# Mutating an antibody Fv against an SRPBCC family protein

The target is an SRPBCC family protein from Flavobacteriaceae.

Target sequence (residues unprefixed): MKYTIQVTINTPVEECFKLLDDHENMKHWQEGLVSYEHISGDPGKVNAKMKLNYKFGKRKMSLIETITFKEKNKAFHFNFDAKGMHNIQQNFFEAIDNNTTQWTSVNEFVPTNFAMRMMALLMPKAFRKQSEKYLTDFKNFAENGTSLAK

Starting Fv (heavy chain H: and light chain L:, each numbered sequentially): VH: QVQLPESGPRLVKPSETLSLTCSVSGESISKSGLLWTWIRQHPGKGLEWIGNIASRGYTDYSPSLKTRLTISIDTSKNQFYLRLNSATAADTAVYYCARFLFEFSSTSPFIQAMDVWGQGTTVTVSS VL: DIVMTQSPLSLPVTPGEPASISCRSSQSILNSYGLASLDWYLQKPGQSPQLLIYLADDRASGVPDRFSGSGSGTYFTLKISRVEAEDVGVYYCMQSLELPLTFGQGTKVEIK

Predicted structure:
């Protein structure tokens, strides 16, 4: 299942990328994130793997994030893997002007078990809505310092 | 309240086709987040999954039955159907239709269960 | 195929006493959220099955709180804290992580 979302951020592209590149900032815009840990590769480089741990009420989810491509101030691409789910995420950044960035996120969810295949088939908008929330929360963090952290 | 009455012939001769209808009342068969399911129960035995259908026509079939099995849906009649070719005495069972509910959210309860069942219909395969 | 194995297959009970039924899967049935794709169904005499528990430990709407589910990726338990006469019937576990969807053999609960 594929979708593309965009957000316009009233923040220079260099600052947006700097904020995204620092893993300590994820707690400010990624709802449910409890912890993260480096698994393999050089941190912040292509092929680096990180475990991300989320909690949503009594639900828990762990993702393995792999950096698949990085071009400073232009692109930052990932794979995310969990049991029954593979997500390919391509992120493109464009300076609209000196103080404004457009973030385009191209997403593909590849379910690998019955439960996740049914989620993709029966509730296709749920993936898009969640991704839109993360982009919006990042926008609020970058523009205003608004944080989801406790 | 959602109801799922099953209907069809109660006696089927060997080698003939077993055909059943599930009539959905109380909601649209096309409602988001739903699979429509056939389950059977042999005399004195447990439950056996037969297959699923979504309103857009997506199907899953039990591997043991798939060569003889067709599940179809008619959204304009709010019905879905079971067809099992080349019936044998081993196909004698009570047949149930069920609603398989899926509800997904990062912030709300995840549900994945057959929460509504029909009353069942007995089909006997005998000469 | 994921095999679901229930124990015991027959469970005579006295009303007012607790009861416990186990279900074991041949491999882990945890979903992407770390919850087991494990349901419990009750088939009362002469009736169709009804949902009791989903995701191993969530009670379905209208199910009394004397029913509780628990378990890990391969071992699951349904408990009835105080059995009532209306609780007789056959209890089935089912996994819905992978196709084919598979049920346990059933546990027949009956009054002694």
């Amino acid at each position: 299942m594929k979708y593309t979302i965009q957000v316009t951020i009233n923040t220079p592209v260099e600052e947006c990328f700097k904020l995204l590149d620092d893993h300590e900032n994820m707690k400010h815009w990624q709802e449910g994130l409890v912890s993260y840990e480096h698994i393999s590769g050089d941190p912040g480089k292509v092929n680096a793997k990180m475990k991300l741990n989320y909690k949503f009420g009594k639900r828990k989810m762990s993702l393995i994030e792999t950096i698949t491509f990085k071009e400073k101030n232009k692109a930052f691409h990932f794979n995310f893997d969990a049991k029954g789910m593979h997500n390919i995420q391509q992120n493109f950044f464009e300076a609209i002007d000196n103080n404004t960035t457009q973030w385009t996120s191209v997403n593909e969810f590849v379910p690998t078990n019955f439960a996740m295949r049914m989620m993709a088939l029966l509730m296709p908008k749920a993936f898009r809505k969640q991704s839109e929330k993360y982009l919006t929360d990042f926008k609020n963090f970058a523009e205003n310092g608004t944080s989801l952290a406790k | 309240q959602v109801q799922l009455p099953e209907s069809g012939p109660r006696l089927v001769k060997p080698s003939e086709t077993l055909s059943l209808t599930c009539s959905v009342s109380g909601e649209s068969i096309s409602k988001s987040g739903l699979l429509w399911t056939w389950i059977r129960q042999h005399p004195g035995k447990g439950l056996e999954w037969i297959g699923n259908i979504a309103s857009r026509g997506y199907t899953d079939y039990s591997p043991s039955l798939k060569t003889r099995l067709t599940i179809s849906i008619d959204t304009s009649k709010n019905q879905f159907y079971l067809r099992l070719n080349s019936a044998t005495a081993a196909d004698t069972a009570v047949y149930y239709c069920a609603r398989f509910l899926f509800e997904f959210s990062s912030t709300s309860p995840f549900i994945q269960a057959m929460d509504v069942w029909g009353q069942g219909t007995t089909v006997t395969v005998s000469s | 195929d994921i095999v679901m194995t229930q124990s015991p297959l027959s469970l005579p009970v006295t009303p007012g006493e607790p009861a416990s039924i186990s279900c074991r899967s041949s491999q882990s049935i945890l979903n992407s959220y770390g919850l087991a794709s494990l349901d419990w169904y009750l088939q009362k005499p002469g009736q169709s099955p009804q949902l009791l528990i989903y995701l191993a430990d969530d009670r379905a709407s209208g199910v009394p709180d004397r029913f509780s589910g628990s378990g890990s990726g391969t071992y699951f338990t349904l408990k009835i804290s105080r059995v009532e006469a209306e609780d007789v019937g056959v209890y089935y576990c089912m996994q819905s992580l992978e196709l084919p969807l598979t049920f346990g053999q059933g546990t027949k609960v009956e009054i002694k």

All structures here are predicted, and the binding outcomes are computed from them rather than measured.

## Round 1: H:S32I + H:S106D

H:S32 in CDR-H1 grazes L122, and H:S106 in CDR-H3 grazes Q130. Computed binding goes up, and the pair becomes the incumbent. H:I32 still only brushes L122, while H:D106 has no stable partner, so the contacts leave the gain unexplained.

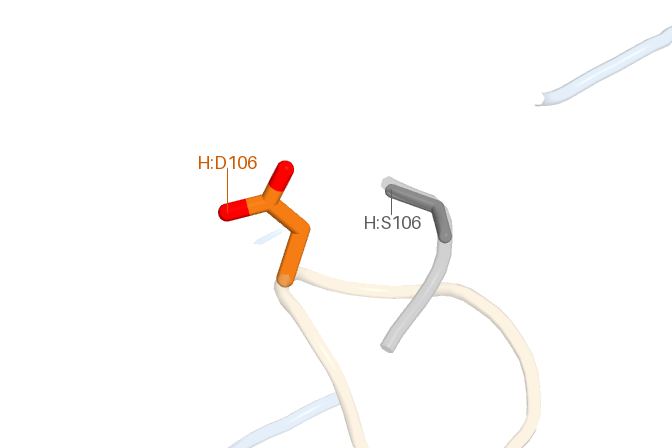
H:S106D, with the old binder overlaid on the new pose, old side chain gray and new orange; target residues, blue elsewhere, are too distant to draw. Throughout, dashed lines are the polar contacts of just the one model drawn; the text goes by what most predictions agree on, which may be fewer bonds.

## Round 2: L:S32I

L:S32 in CDR-L1 hydrogen-bonds to the K83 backbone and lies against M116. Predicted affinity rises, and the mutation is kept. Isoleucine gives up the hydrogen bond but packs against M61, A82, M85 and M116. Covering this nonpolar patch probably outweighs the lost polar contact.

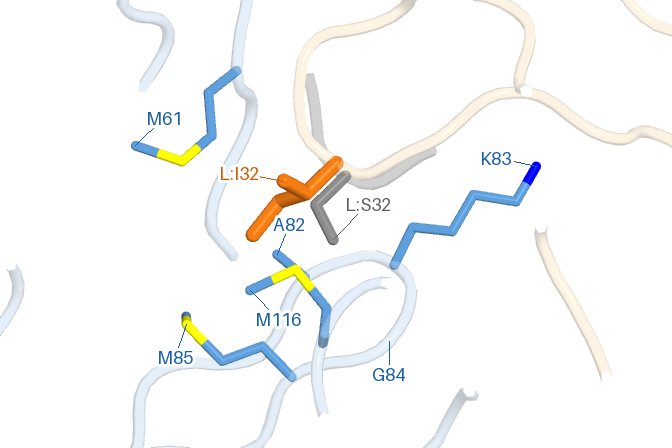
L:S32I among M61, A82, K83, M85 and M116.

## Round 3: L:S96M

L:S96 in CDR-L3 sits at the fringe of F114 and A115. The variant ranks about level with the incumbent, which stays. Methionine does reach F114, but that ring already has several nonpolar partners, so another may add little.

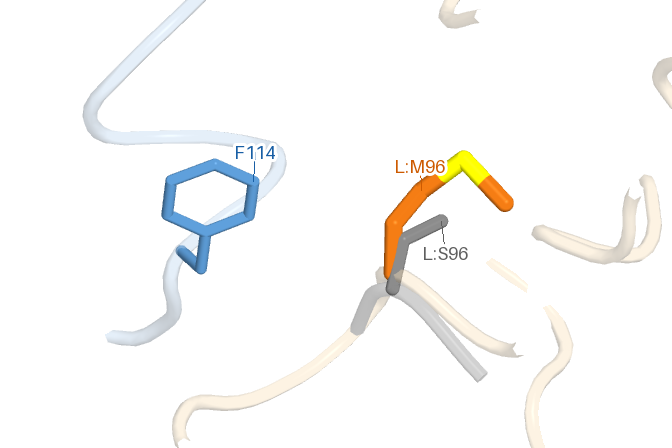
L:S96M beside F114.

## Round 4: L:I32G

L:I32 rests on M61, A82, M85 and M116. With glycine there, computed binding goes down, and isoleucine stays. L:G32 makes a backbone hydrogen bond with K83 but has no side chain to cover the patch, the likely cost. L:L30 also loses its bond to K83, and heavy-chain packing shifts.

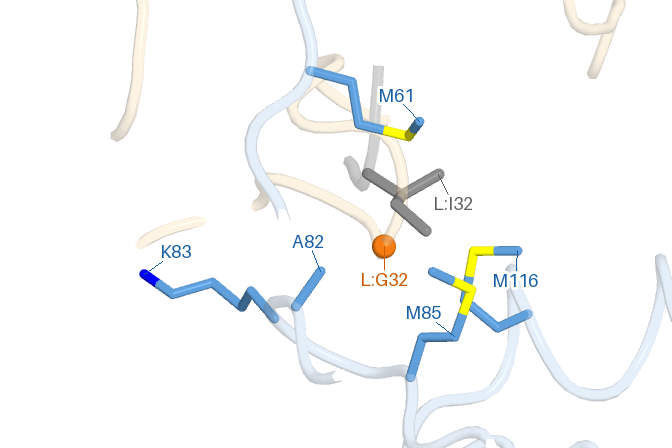
L:I32G with M61, A82, K83, M85 and M116.

## Round 5: L:L30V + L:I32S

In CDR-L1, L:L30 bonds to K83 through its backbone, and L:I32 covers the methionine-rich patch. The pair is predicted to bind worse and is dropped. L:V30 keeps the backbone bond. Serine regains its bond to K83 and still touches M116, but releases M61, A82 and M85. Since this reverses round 2, serine is the likelier cause.

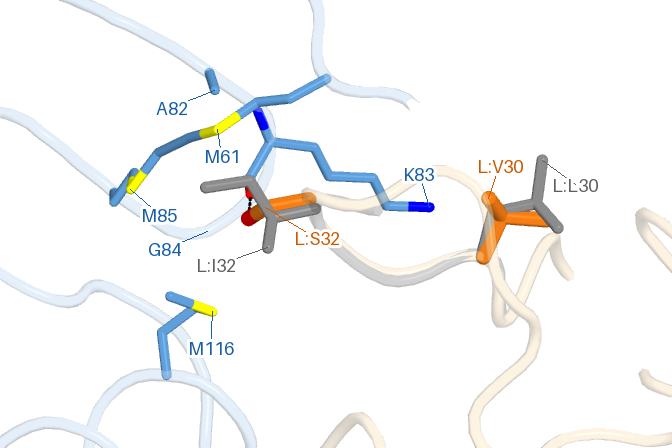
L:L30V + L:I32S near M61, A82, K83, M85 and M116.

## Round 6: H:Y58S + H:D60N

In CDR-H2, H:Y58 lies across M118 and L121, while H:D60 skims F114 and M118. The design ranks worse, leaving the incumbent in place. H:S58 retains L121 but loses M118, and H:N60 remains peripheral. Removing a broad ring from the nonpolar helix face plausibly explains the drop, though neither mutation is tested alone.

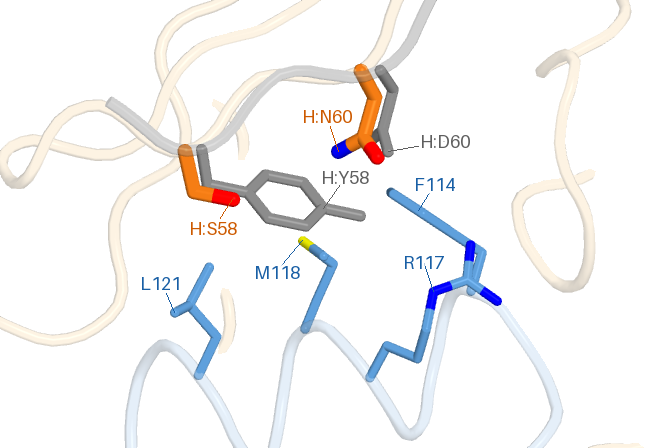
H:Y58S + H:D60N facing F114, R117, M118 and L121.

## Round 7: H:G33L + H:F110W

H:G33 in CDR-H1 hardly reaches L122, and H:F110 in CDR-H3 leans on M119. Together the mutations are expected to hurt, and neither is kept. Leucine gains packing on L122, but tryptophan only brushes M119, and the L:D57 salt bridge to K58 disappears. The larger ring may fit poorly, or the loop may need glycine's flexibility.

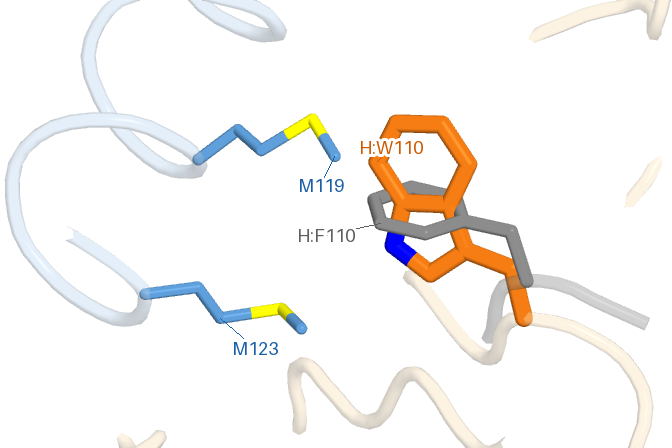
H:F110W with M119 and M123.

## Round 8: H:F102V + L:L30E + L:Y33F

H:F102 in CDR-H3 contacts F114, M118 and L122. In CDR-L1, L:L30 has its backbone bond to K83, while L:Y33 lies against R59 and M61 and pairs its backbone with K60. Predicted affinity rises, and all three join the incumbent.

H:V102 gives up F114 but holds M118 and L122, and both light-chain positions keep their contacts. H:F104 now reaches A126, H:F110 reaches A115, and H:Q112 hydrogen-bonds to the A115 backbone. The smaller valine may let CDR-H3 settle against the target's helices, but the credit belongs to the set.

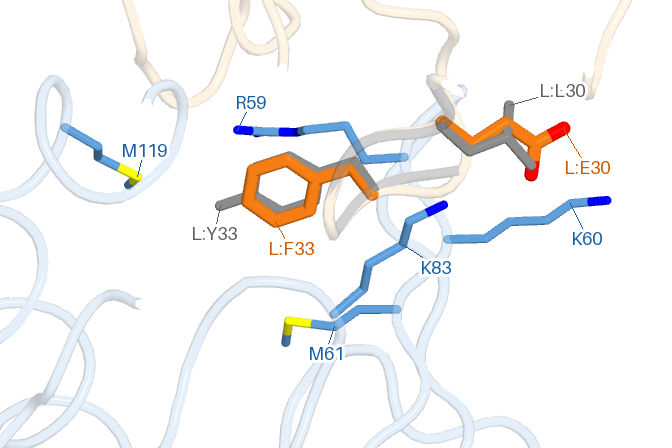
L:L30E + L:Y33F with R59, K60, M61, K83 and M119.

## Round 9: L:F33H + L:E98V

L:F33 spans R59 and M61 and bonds to the K60 backbone, while L:E98 in CDR-L3 rests against N113. Computed binding goes down, so the incumbent stands. Histidine keeps R59 and K60 but loses M61, and valine only grazes N113 and F114. The backbone bonds from L:G34 to K60 and H:S105 to R59 also vanish. A looser hold on this target strand may be responsible.

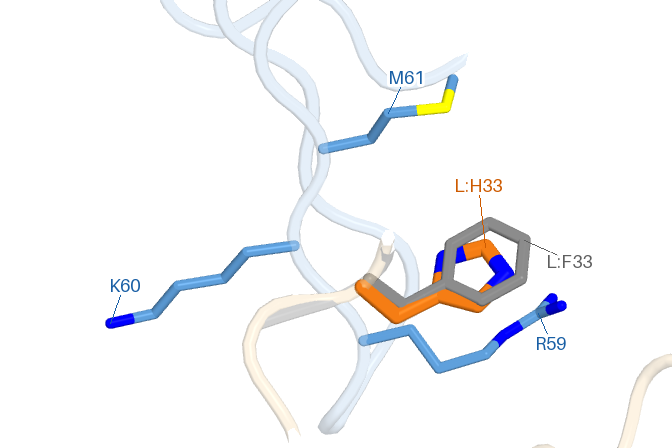
L:F33H against R59, K60 and M61.

## Round 10: H:G33P + H:F100I + L:L101F

H:G33 sits just off L122, while H:F100 in CDR-H3 and L:L101 in CDR-L3 both press on F114. This combination ranks far worse and is discarded.

Proline gains L122 and M123, and L:F101 still meets F114, but H:I100 makes no lasting contact. F114 also loses H:L35 packing and its backbone bond with L:L97, and H:Q112 lets go of A115. The pocket around F114 appears disrupted, although no single mutation can be blamed.

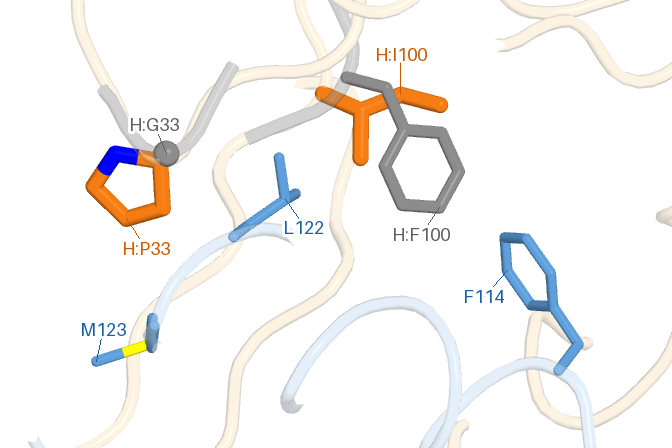
H:G33P + H:F100I with F114, L122 and M123.

## Round 11: H:L35Y

H:L35 in CDR-H1 nestles against F114 and M118. Tyrosine is predicted to bind worse, so leucine remains. The ring touches the same residues, but H:F100 gains M118 as H:Y58 loses it, and H:S105 loses its bond to R59. The added bulk probably unsettles neighboring residues.

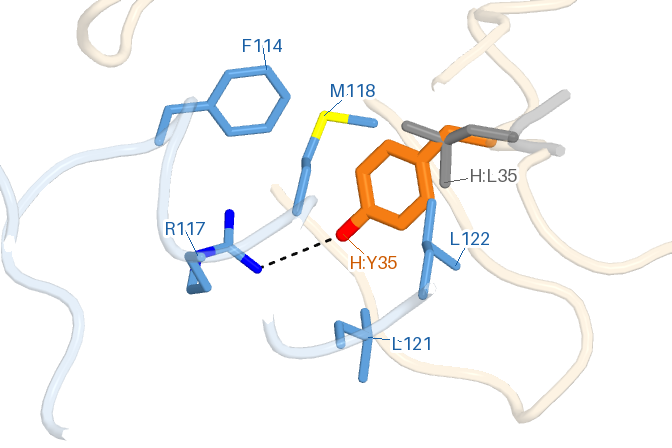
H:L35Y beside F114, R117, M118, L121 and L122.

## Round 12: L:E30Q + L:I32F + L:F33D

L:E30 bonds to K83 through its backbone, L:I32 fills the methionine-rich patch, and L:F33 lies along R59 to M61. Predicted affinity falls, and the set is dropped. Glutamine and aspartate retain their predecessors' partners, but L:F32 holds only M61 and M116, missing A82 and M85. A flat ring may fit less well than branched isoleucine, and aspartate offers less nonpolar surface to M61.

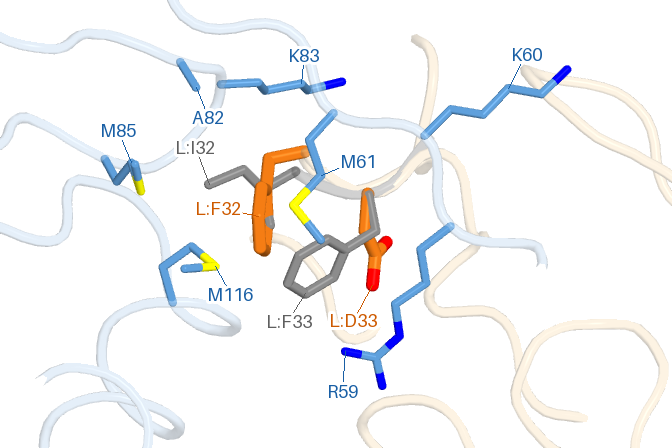
L:I32F + L:F33D with R59, K60, M61, A82, K83, M85 and M116.

## Round 13: H:F110V

H:F110 packs against A115 and M119. Valine is expected to hurt and is not kept. It has no consistent target contact, and L:L35 and L:E98 lose K58 and N113, respectively. Valine is probably too short; together with round 7, this suggests that phenylalanine's size and shape suit the site.

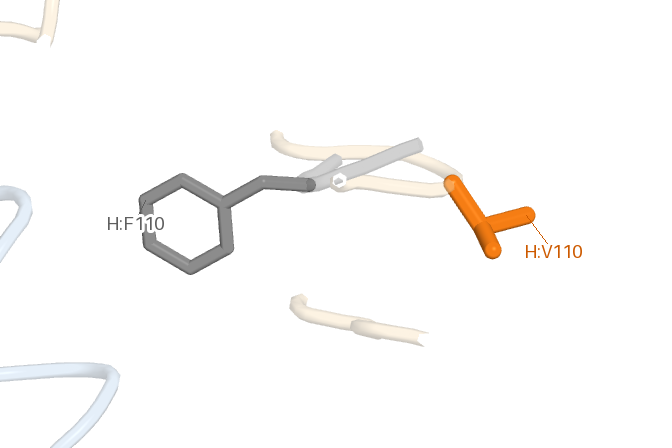
H:F110V, with the old binder overlaid on the new pose and no target residue near enough to draw.

## Round 14: L:E30V

L:E30 engages K83 through its main chain. Computed binding is essentially unchanged, and the incumbent keeps glutamate. Valine makes the same bond, as leucine and glutamine do, suggesting that the backbone matters here and the negative charge adds little.

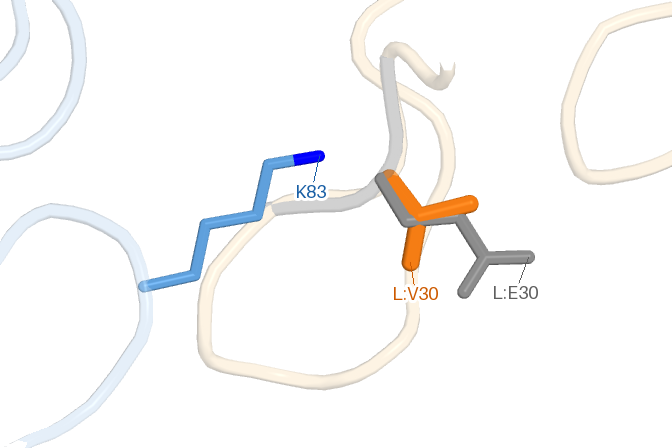
L:E30V next to K83.

## Round 15: H:L34I + L:L99I

H:L34 in CDR-H1 lightly touches L122, and L:L99 in CDR-L3 borders F114. The pair ranks worse and is set aside. Both isoleucines keep those contacts. Elsewhere, H:L35 gains L122 and H:D60 gains F114, while L:E30 loses its bond to K83. These scattered shifts give no clear explanation.

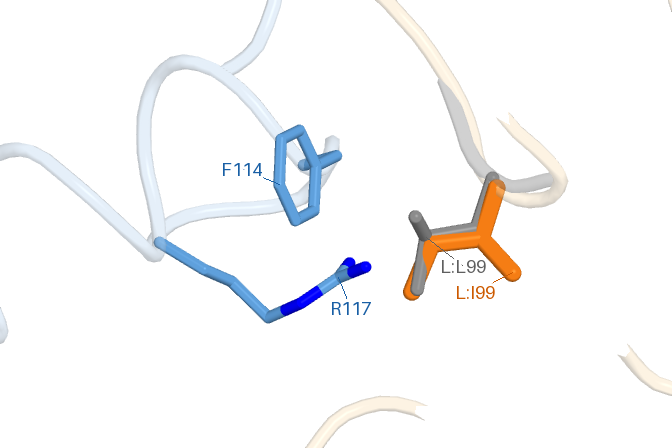
L:L99I with F114 and R117.

## The final design and what the target wants

The best design is the round 8 incumbent, carrying H:S32I + H:S106D + H:F102V + L:L30E + L:S32I + L:Y33F. It is predicted to bind far better than the start, with a confidently modelled interface.

Final sequence: VH: QVQLPESGPRLVKPSETLSLTCSVSGESISKIGLLWTWIRQHPGKGLEWIGNIASRGYTDYSPSLKTRLTISIDTSKNQFYLRLNSATAADTAVYYCARFLVEFSDTSPFIQAMDVWGQGTTVTVSS VL: DIVMTQSPLSLPVTPGEPASISCRSSQSIENIFGLASLDWYLQKPGQSPQLLIYLADDRASGVPDRFSGSGSGTYFTLKISRVEAEDVGVYYCMQSLELPLTFGQGTKVEIK

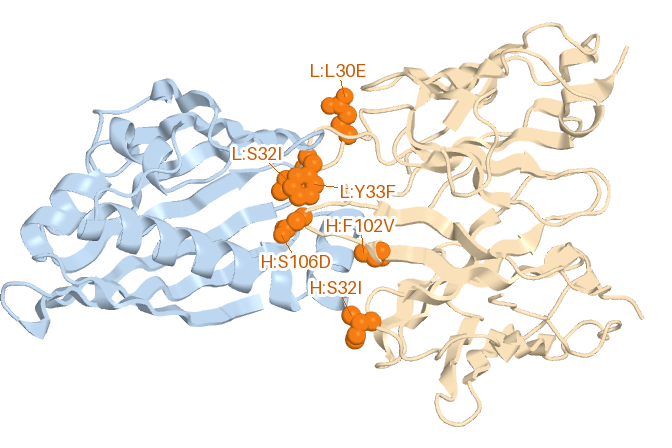
The final complex, with the target pale blue, the binder pale orange and mutated side chains as orange spheres.

The predictions favor closely fitted nonpolar side chains on the target's helices. F114 is enclosed by H:L35, H:F100, L:L99 and L:L101. H:Y58 and H:V102 cover M118, L121 and L122 between them, and phenylalanines at H:104 and H:110 meet M119.

On the light chain, they favor isoleucine at L:32 for the M61, A82, M85 and M116 patch, and an uncharged aromatic ring at L:33 against R59 and M61. Polar anchors complete the modelled interface: L:D57 and L:D58 form salt bridges with K58, and backbone hydrogen bonds hold R59, K60, K83, F114 and A115. L:30 and L:96 appear tolerant of substitution.

Single mutations argue against shrinking L:I32 or H:F110 and against enlarging H:L35 to tyrosine. Combined mutations suggest caution with replacing H:G33, removing the rings of H:Y58 or H:F100, or putting a polar residue at L:33.